The starting design was an antibody Fv set against a largely helical face of a winged helix DNA-binding domain-containing protein from Actinomycetes. Every structure and binding effect described here was predicted by computer rather than measured.

Target sequence: MIPFGARLIGQTEKSLNALLATVLADSGLTGEQWVALRLTGLFDGGGDLAAHIRDRARFSDPGPLLAALADRGLVRADRLTGEGRAFLDRTGRRIDALTAPVWERVSPDDAAGAERALNAVLDGTRAVLAAGPARGATTGA

Starting design: VH: QITLKESGPTLVKPTQTLTLTCTVSGFSVTRYAVHWIRQPPGKALEWLGVINFINFKHYNAAFMSRLTITKDNSKNQVVLTMNNMDPVDTATYYCARVWLYPLAFEYWGQGTLVTVSS VL: DIQMTQSPSSLSASVGDRVTITCKASQDIYDDLAWYQQKPGKAPKLLIYDASKRATGVPDRFSGSGYGTDFTFTISSLQPEDIATYFCQQSFILPRTFGQGTKLEIK

Structure prediction before any mutation:
Amino acid sequence: MIPFGARLIGQTEKSLNALLATVLADSGLTGEQWVALRLTGLFDGGGDLAAHIRDRARFSDPGPLLAALADRGLVRADRLTGEGRAFLDRTGRRIDALTAPVWERVSPDDAAGAERALNAVLDGTRAVLAAGPARGATTGA
Amino acid sequence: QITLKESGPTLVKPTQTLTLTCTVSGFSVTRYAVHWIRQPPGKALEWLGVINFINFKHYNAAFMSRLTITKDNSKNQVVLTMNNMDPVDTATYYCARVWLYPLAFEYWGQGTLVTVSS
Amino acid sequence: DIQMTQSPSSLSASVGDRVTITCKASQDIYDDLAWYQQKPGKAPKLLIYDASKRATGVPDRFSGSGYGTDFTFTISSLQPEDIATYFCQQSFILPRTFGQGTKLEIK
């Protein structure tokens, strides 16, 4: 039993990424390229897409990811192409089918608690990052 | 012109290890996944496994205890290794590539028949 | 694993006949289904992808339909060169799985 904290969250994310890799095996996309594609689909067109991706996925340099997606015809002018949207939707169906049994094992009360806790962690980490890179070093707390 | 070609021994004794090499041309194993598929004589195709451009590997559960797929990016080659061969493993072995989308096997090697007998 | 059940296992038809082969998936695969032709001693050849789309260079007489679990492959007017084994394959999840095949003969 891993207690709630950074180690549990990190191992959960890695485990979910391993499932994603089985869906992406033939796609020619990395997991990072997939995340960049999804975030492009959610982007409302206001502002800087690269900054949006840096903020949401914490990638240091989204440029090469976006270039690779453009090279494959999935993104153009900071938007999904028709092919990109079709790929996103079809791949999403496969991911949903693979992960649905995992989510079904989590009770509604536990899911609600996890939602509150994880969003609080996201808000807190974003606030620390906005205040500056040296502020609040995690080991110093 | 995209091609795949299987090479290796055509006769293997029971308990020996089979090693097959898929040499590809017209595309790079640093960009596309390569699959191994076999067909016992007169029977259905059986998917064995895949290796992709970032070395992700997935094996059919029926074979995973004795199956290894590796690749050599500099030679543009993918290697199938199958341990402890048995006469039931006699089959034509294919390497194949999907089209990135729609994920169907558009490109196949010609196949190589591997016979397992004493 | 997704099981693909194909019928019939063999079929005999005359030149010019309409030929129909079916494939059933053990779970919803949407339209992630392909059809292949395989002639003796040859590698499979892709005919249909995404359940209904013809691969490049495939004659119009070959068609596919279906969504979800039930799929149909049709040759509208059988030609002598169509003697082969035909099989379906799901491309929805790993492992990829194939139908057992339908051997088509000219009577």

Numbering runs sequentially along each chain, not by an antibody scheme. Target D26, in a loop, was held by heavy-chain H35 and light-chain R96, while heavy-chain F56 covered the preceding helix. On another helix, target R90, R93 and R94 met light-chain D31, D32 and D50. Each round applied replacements to the working design, the best one so far.

Round 1 combined heavy-chain Y101Q and L103E with light-chain D32W, and the predicted consequence was greatly weakened binding. Y101 had hydrogen-bonded to target R90, L103 had rested against target D26 and R94, and D32 had formed salt bridges with both arginines. The variant could not be placed reliably. Removing an acid from the arginines while adding one near target D26 was a plausible cause.

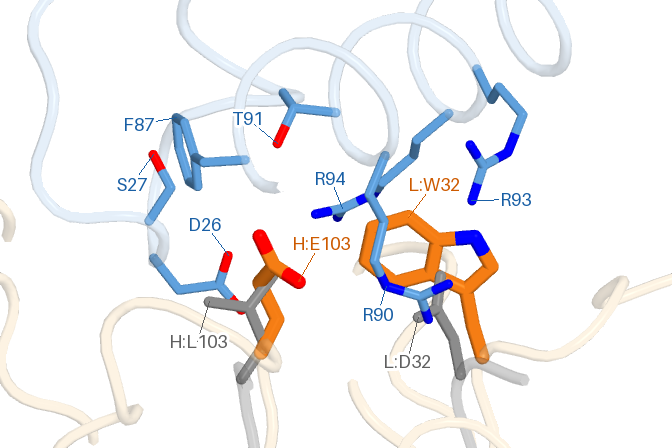
Light-chain D32W and heavy-chain L103E near target D26, R90 and R94, with old side chains gray, new ones orange and target residues blue. Each close-up shows one of several predicted models, with close polar atoms joined by dashes; the discussion ignores those that don't recur across predictions.

Once light-chain Y30M and F92I were introduced in round 2, the antibody was predicted to bind far more loosely. Both rings had lain against target R93, with F92 also covering target R94 and A97. No dependable pose emerged, though flat rings may suit arginine surfaces better than aliphatic side chains do.

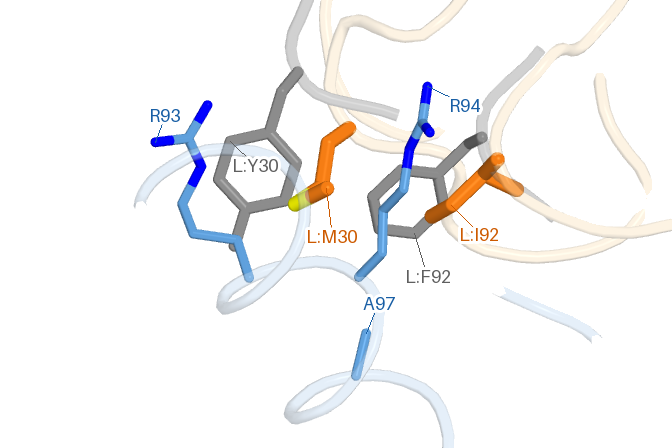
Light-chain F92I and Y30M beside target R93, R94 and A97.

Round 3 assessed heavy-chain L100D with light-chain D31G; the modelled variant bound less strongly than the working design. The leucine had contacted target S27 and R72, whereas the aspartate only grazed target D26 and R72. Glycine gave up the salt bridges to target R90 and R93. A new backbone hydrogen bond from light-chain F92 to target R94 apparently fell short of compensating.

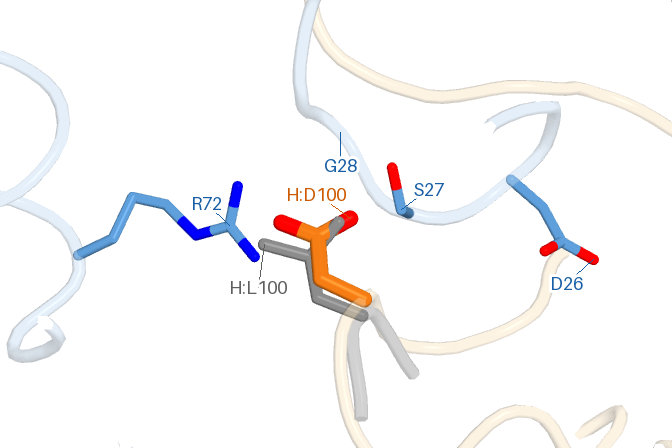
Heavy-chain L100D near target D26, S27 and R72.

For heavy-chain F53L and L100F with light-chain R96K, in round 4, the computed verdict was stabilizing. F100 kept the contacts with target S27 and R72 and reached target L74, suggesting that the larger ring filled a hydrophobic patch better. L53 retained target G28 but lost L29 and T30, and K96 preserved the salt bridge to target D26. Their contributions could not be separated, and all three entered the working design.

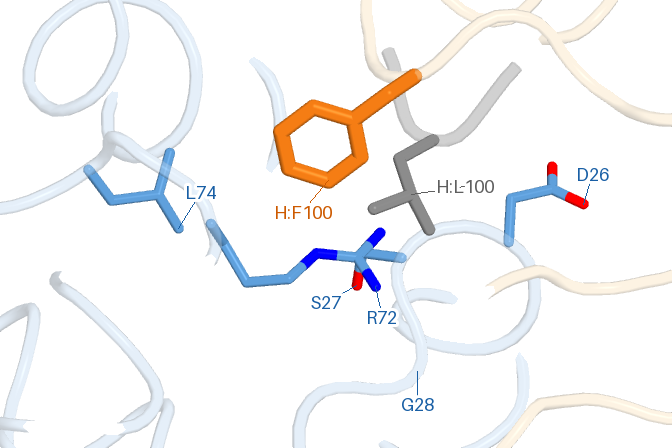
Heavy-chain L100F among target S27, R72 and L74.

Computed for heavy-chain R31Y, F56N and F100M in round 5 was weaker binding. Y31 lost the salt bridge to target D71, and N56 merely brushed target A21 where the ring had covered A21, T22 and A25. Heavy-chain H35 also lost its hydrogen bond to target D26. M100 actually extended its contacts to target L29 and F87, so the cost may have lain with the other replacements.

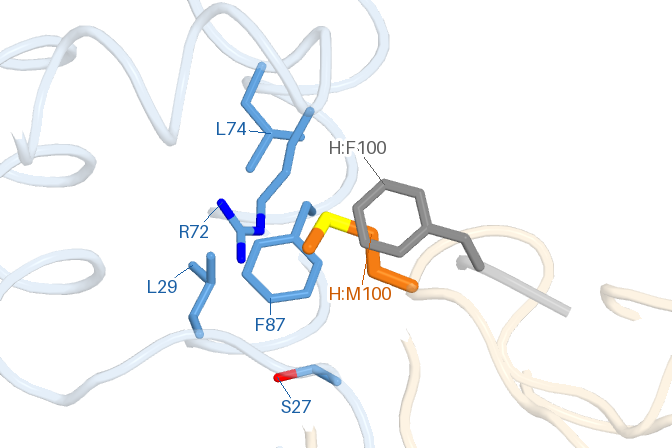
Heavy-chain F100M among target L29, R72, L74 and F87.

Round 6 brought light-chain Y30S, D50K and S91D, with sharply weakened binding as the predicted consequence. Y30 had leaned on target R93, D50 had paired with target R90, and S91 had skimmed target R94. The new contacts were uncertain, but a lysine facing target R90 would be expected to turn attraction into repulsion.

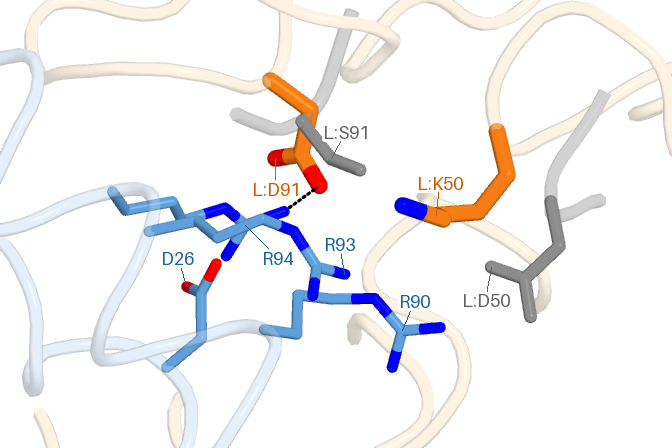
Light-chain S91D and D50K near target D26, R90 and R94.

With heavy-chain H58M and light-chain K96N in place for round 7, the modelled antibody bound much more loosely. Methionine sat against target T22 just as histidine had. Asparagine, short and neutral, lost the salt bridge to target D26, which also lost its hydrogen bond with heavy-chain H35 and its packing with heavy-chain V98. This suggested that the target acid needed a positive partner.

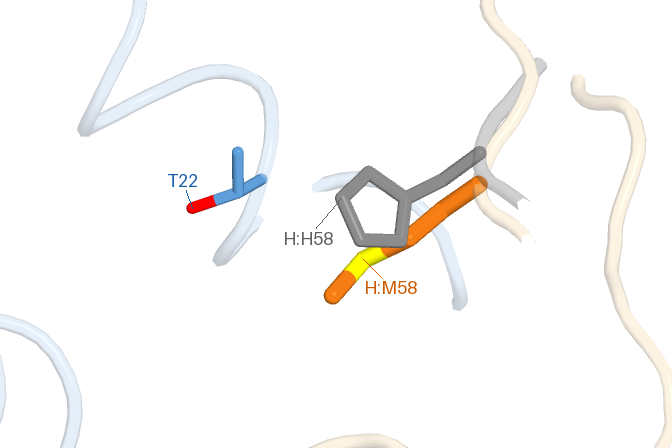
Heavy-chain H58M beside target T22.

Round 8 assessed heavy-chain Y101N with light-chain D32N, and predicted binding fell far below that of the working design. Y101 had by then been lying against target L74, E83 and F87, hydrogen-bonded to E83; asparagine kept only F87. On the light chain, salt bridges to target R90, R93 and R94 shrank to a hydrogen bond with R90. Since N32 kept the shape of aspartate, the missing charge was a likely contributor.

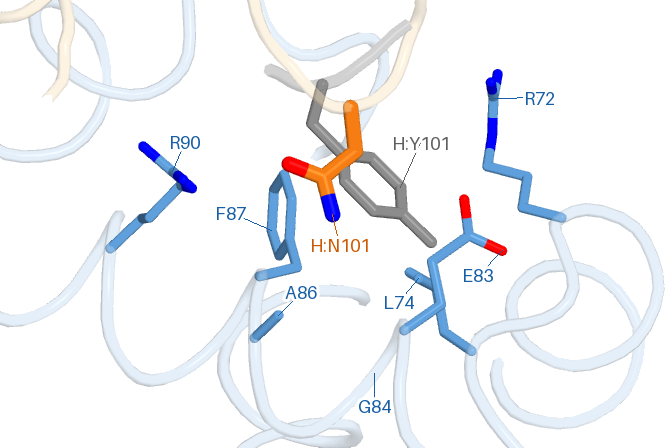
Heavy-chain Y101N near target L74, E83 and F87.

In round 9 the change was heavy-chain Y101G with light-chain S91N, and the prediction was a more stable complex. Glycine surrendered the tyrosine's contacts, only grazing target F87, while N91 touched target R94 as lightly as serine had. Heavy-chain Y32 gained a hydrogen bond to target R72, but heavy-chain H35 lost its own to target D26. These contacts did not clearly explain the gain. Both replacements were carried forward.

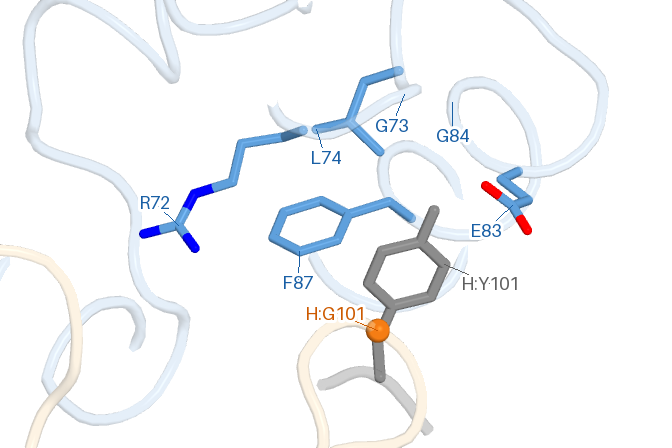
Heavy-chain Y101G near target R72, L74, E83 and F87.

The computation for heavy-chain V98R and light-chain K96N, in round 10, gave far weaker binding. V98 had lightly touched target D26, and K96 had formed a salt bridge with it. No trustworthy pose was found. An arginine at this position evidently did not substitute for the lysine, perhaps for lack of room.

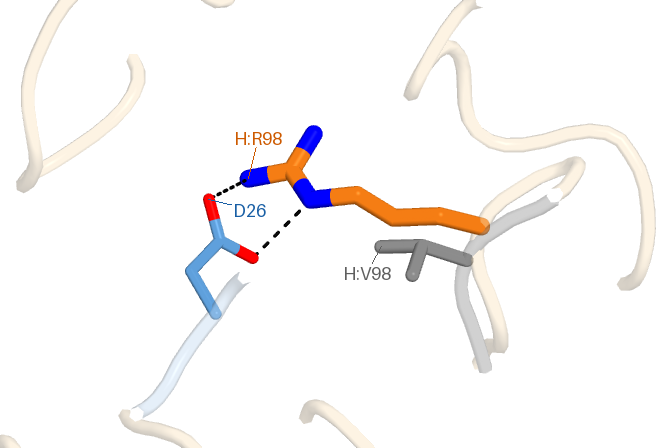
Heavy-chain V98R beside target D26.

Round 11 paired heavy-chain F100L with light-chain D32E, and the expected consequence was weakened binding. The ring had spread across target S27, G28, L29, R72, L74 and F87, of which leucine reached only S27 and R72. Hydrogen bonds from heavy-chain R31 and Y32 to target R72 also vanished. E32 kept its salt bridges, making the lost ring the likelier cause.

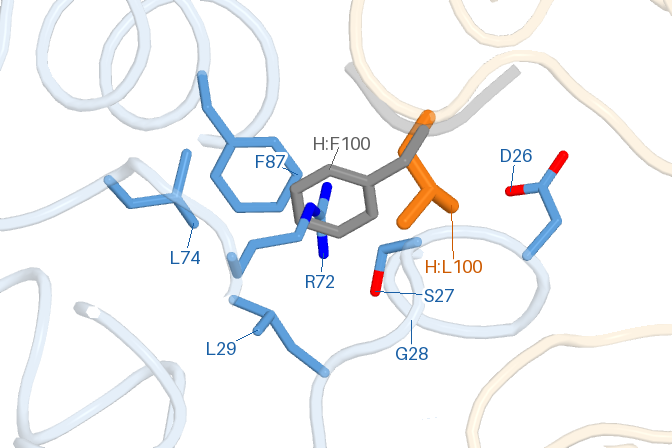
Heavy-chain F100L among target S27, L29, R72, L74 and F87.

Once it carried light-chain D32Y and F92D, in round 12, the antibody was predicted to hold the target far more loosely. The acid that had paired with target R90, R93 and R94 was gone, as was the ring over target R93, R94 and A97. The pose was unreliable, but acid and aromatic seemed unable to trade places.

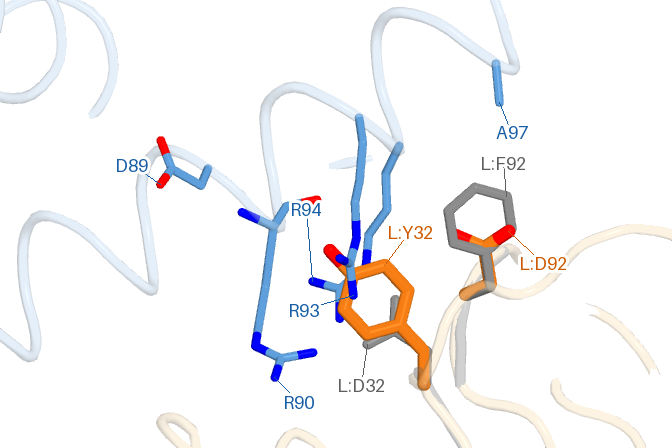
Light-chain D32Y and F92D, laid onto the earlier design's pose, near target R90, R93, R94 and A97.

Round 13 assessed heavy-chain H58V with light-chain D32E and I93L; the modelled variant bound about as strongly as the working design. V58 exchanged a faint contact with target T22 for one with A25. L93 reached target R94, where isoleucine had made no lasting contact. E32 kept target R93 and R94, but both it and light-chain D31 lost their salt bridges to target R90, which gained a hydrogen bond to the backbone of heavy-chain G101. Gains and losses may have cancelled, and nothing was kept.

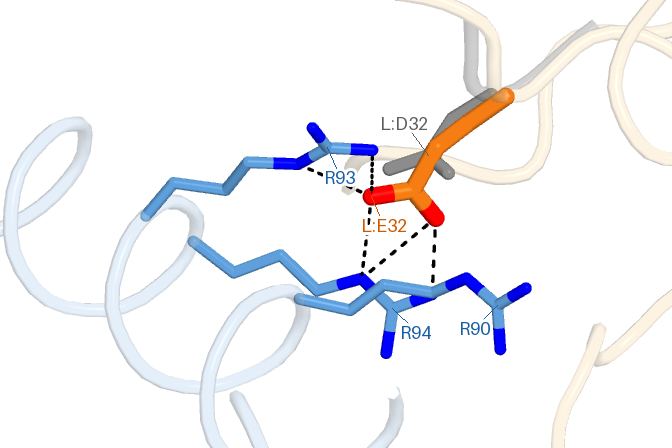
Light-chain D32E facing target R90, R93 and R94.

For heavy-chain L103R with light-chain I93L, in round 14, the computed verdict was stabilizing. L103 had simply rested on target D26 and S27. Arginine formed a salt bridge with D26 and hydrogen bonds to target T91 and the backbone of target V23, apparently outweighing the like charge of nearby target R94. L93 made only glancing contacts with target V23, R94 and L98. The arginine looked the larger contributor, although it was never tested alone. Both joined the working design.

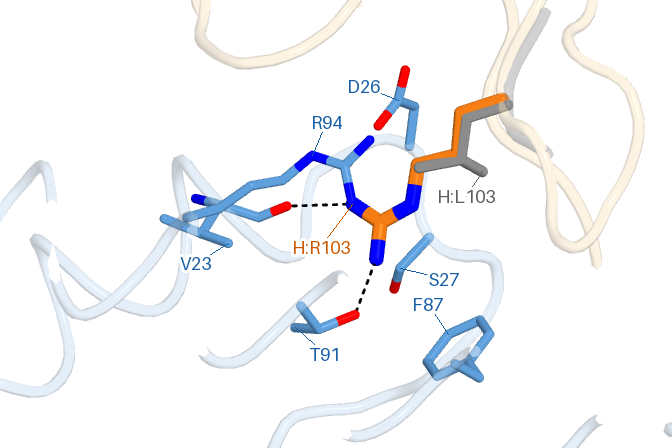
Heavy-chain L103R among target V23, D26, T91 and R94.

Computed for heavy-chain A33K and light-chain D32W in round 15 was much weaker binding. The small alanine had fitted against target D26, and D32 had engaged the target's arginine cluster. Without a credible pose, crowding and the loss of that acid remained only plausible explanations.

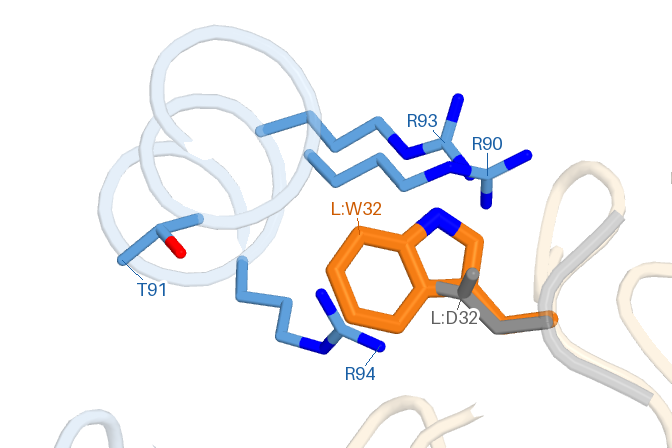
Light-chain D32W, laid onto the earlier design's pose, beside target R90, R93 and R94.

Round 16 introduced heavy-chain F56S and light-chain N91W, and the predicted consequence was severely weakened binding. Serine abandoned the ring's contacts with target A21, T22 and A25, although heavy-chain H58 picked up A21 and A25. W91 kept the backbone hydrogen bond to target R94, but heavy-chain R103 and Y32 lost their hydrogen bonds to target V23 and R72, respectively. As in round 5, a small polar residue seemed a poor cover for this helix, though the bulky tryptophan may have shared the blame.

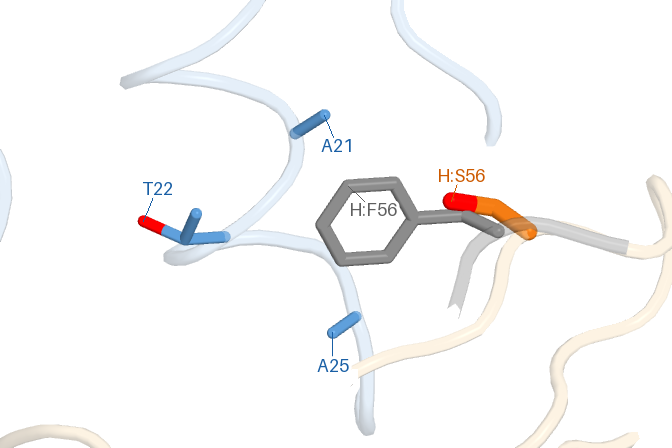
Heavy-chain F56S beside target A21, T22 and A25.

With light-chain F92Y and L93T installed in round 17, the antibody was expected to bind far more loosely. F92 had covered target R93, R94 and A97, while L93 had brushed target V23, R94 and L98. The variant could not be positioned with confidence, so whether the added hydroxyl or the polar threonine did the damage stayed unresolved.

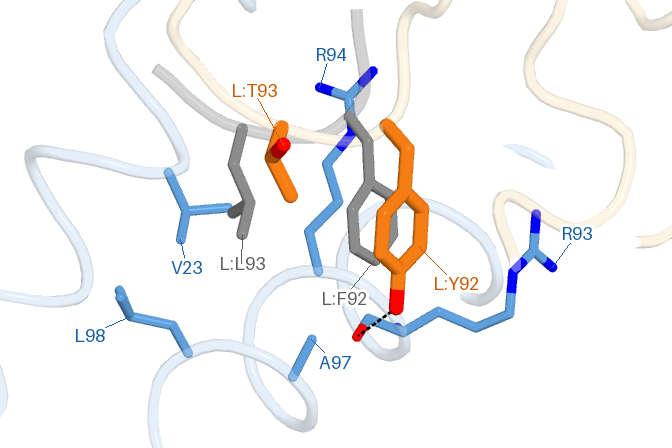
Light-chain F92Y and L93T near target V23, R93, R94, A97 and L98.

The best design overall came from round 14 and was predicted to bind far better than the start. It carried heavy-chain F53L, L100F, Y101G and L103R, and light-chain S91N, I93L and R96K.

Final design: VH: QITLKESGPTLVKPTQTLTLTCTVSGFSVTRYAVHWIRQPPGKALEWLGVINLINFKHYNAAFMSRLTITKDNSKNQVVLTMNNMDPVDTATYYCARVWFGPRAFEYWGQGTLVTVSS VL: DIQMTQSPSSLSASVGDRVTITCKASQDIYDDLAWYQQKPGKAPKLLIYDASKRATGVPDRFSGSGYGTDFTFTISSLQPEDIATYFCQQNFLLPKTFGQGTKLEIK

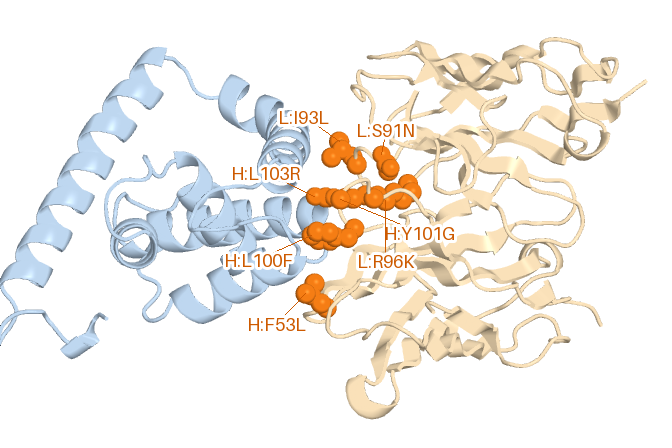
The whole final complex, with the target pale blue, the binder pale orange and side chains that differ from the start as orange spheres.

The predictions favored matching charge at both ends of the site. Target D26 was best served by light-chain K96 and heavy-chain R103, supported by heavy-chain H35, with small neighbours at heavy-chain 33 and 98. Target R90, R93 and R94 called for acids at light-chain 31, 32 and 50, flanked by the rings of light-chain Y30 and F92. Phenylalanine was favored at heavy-chain 56, over target A21, T22 and A25, and at heavy-chain 100, against target L74 and F87, while heavy-chain R31 paired with target D71. Heavy-chain 101 needed no side chain. Because replacements always came in groups, the cautions remained inferences: avoid neutralizing or reversing the paired charges, crowding target D26 from heavy-chain 33 or 98, or trading those rings for smaller or more polar side chains.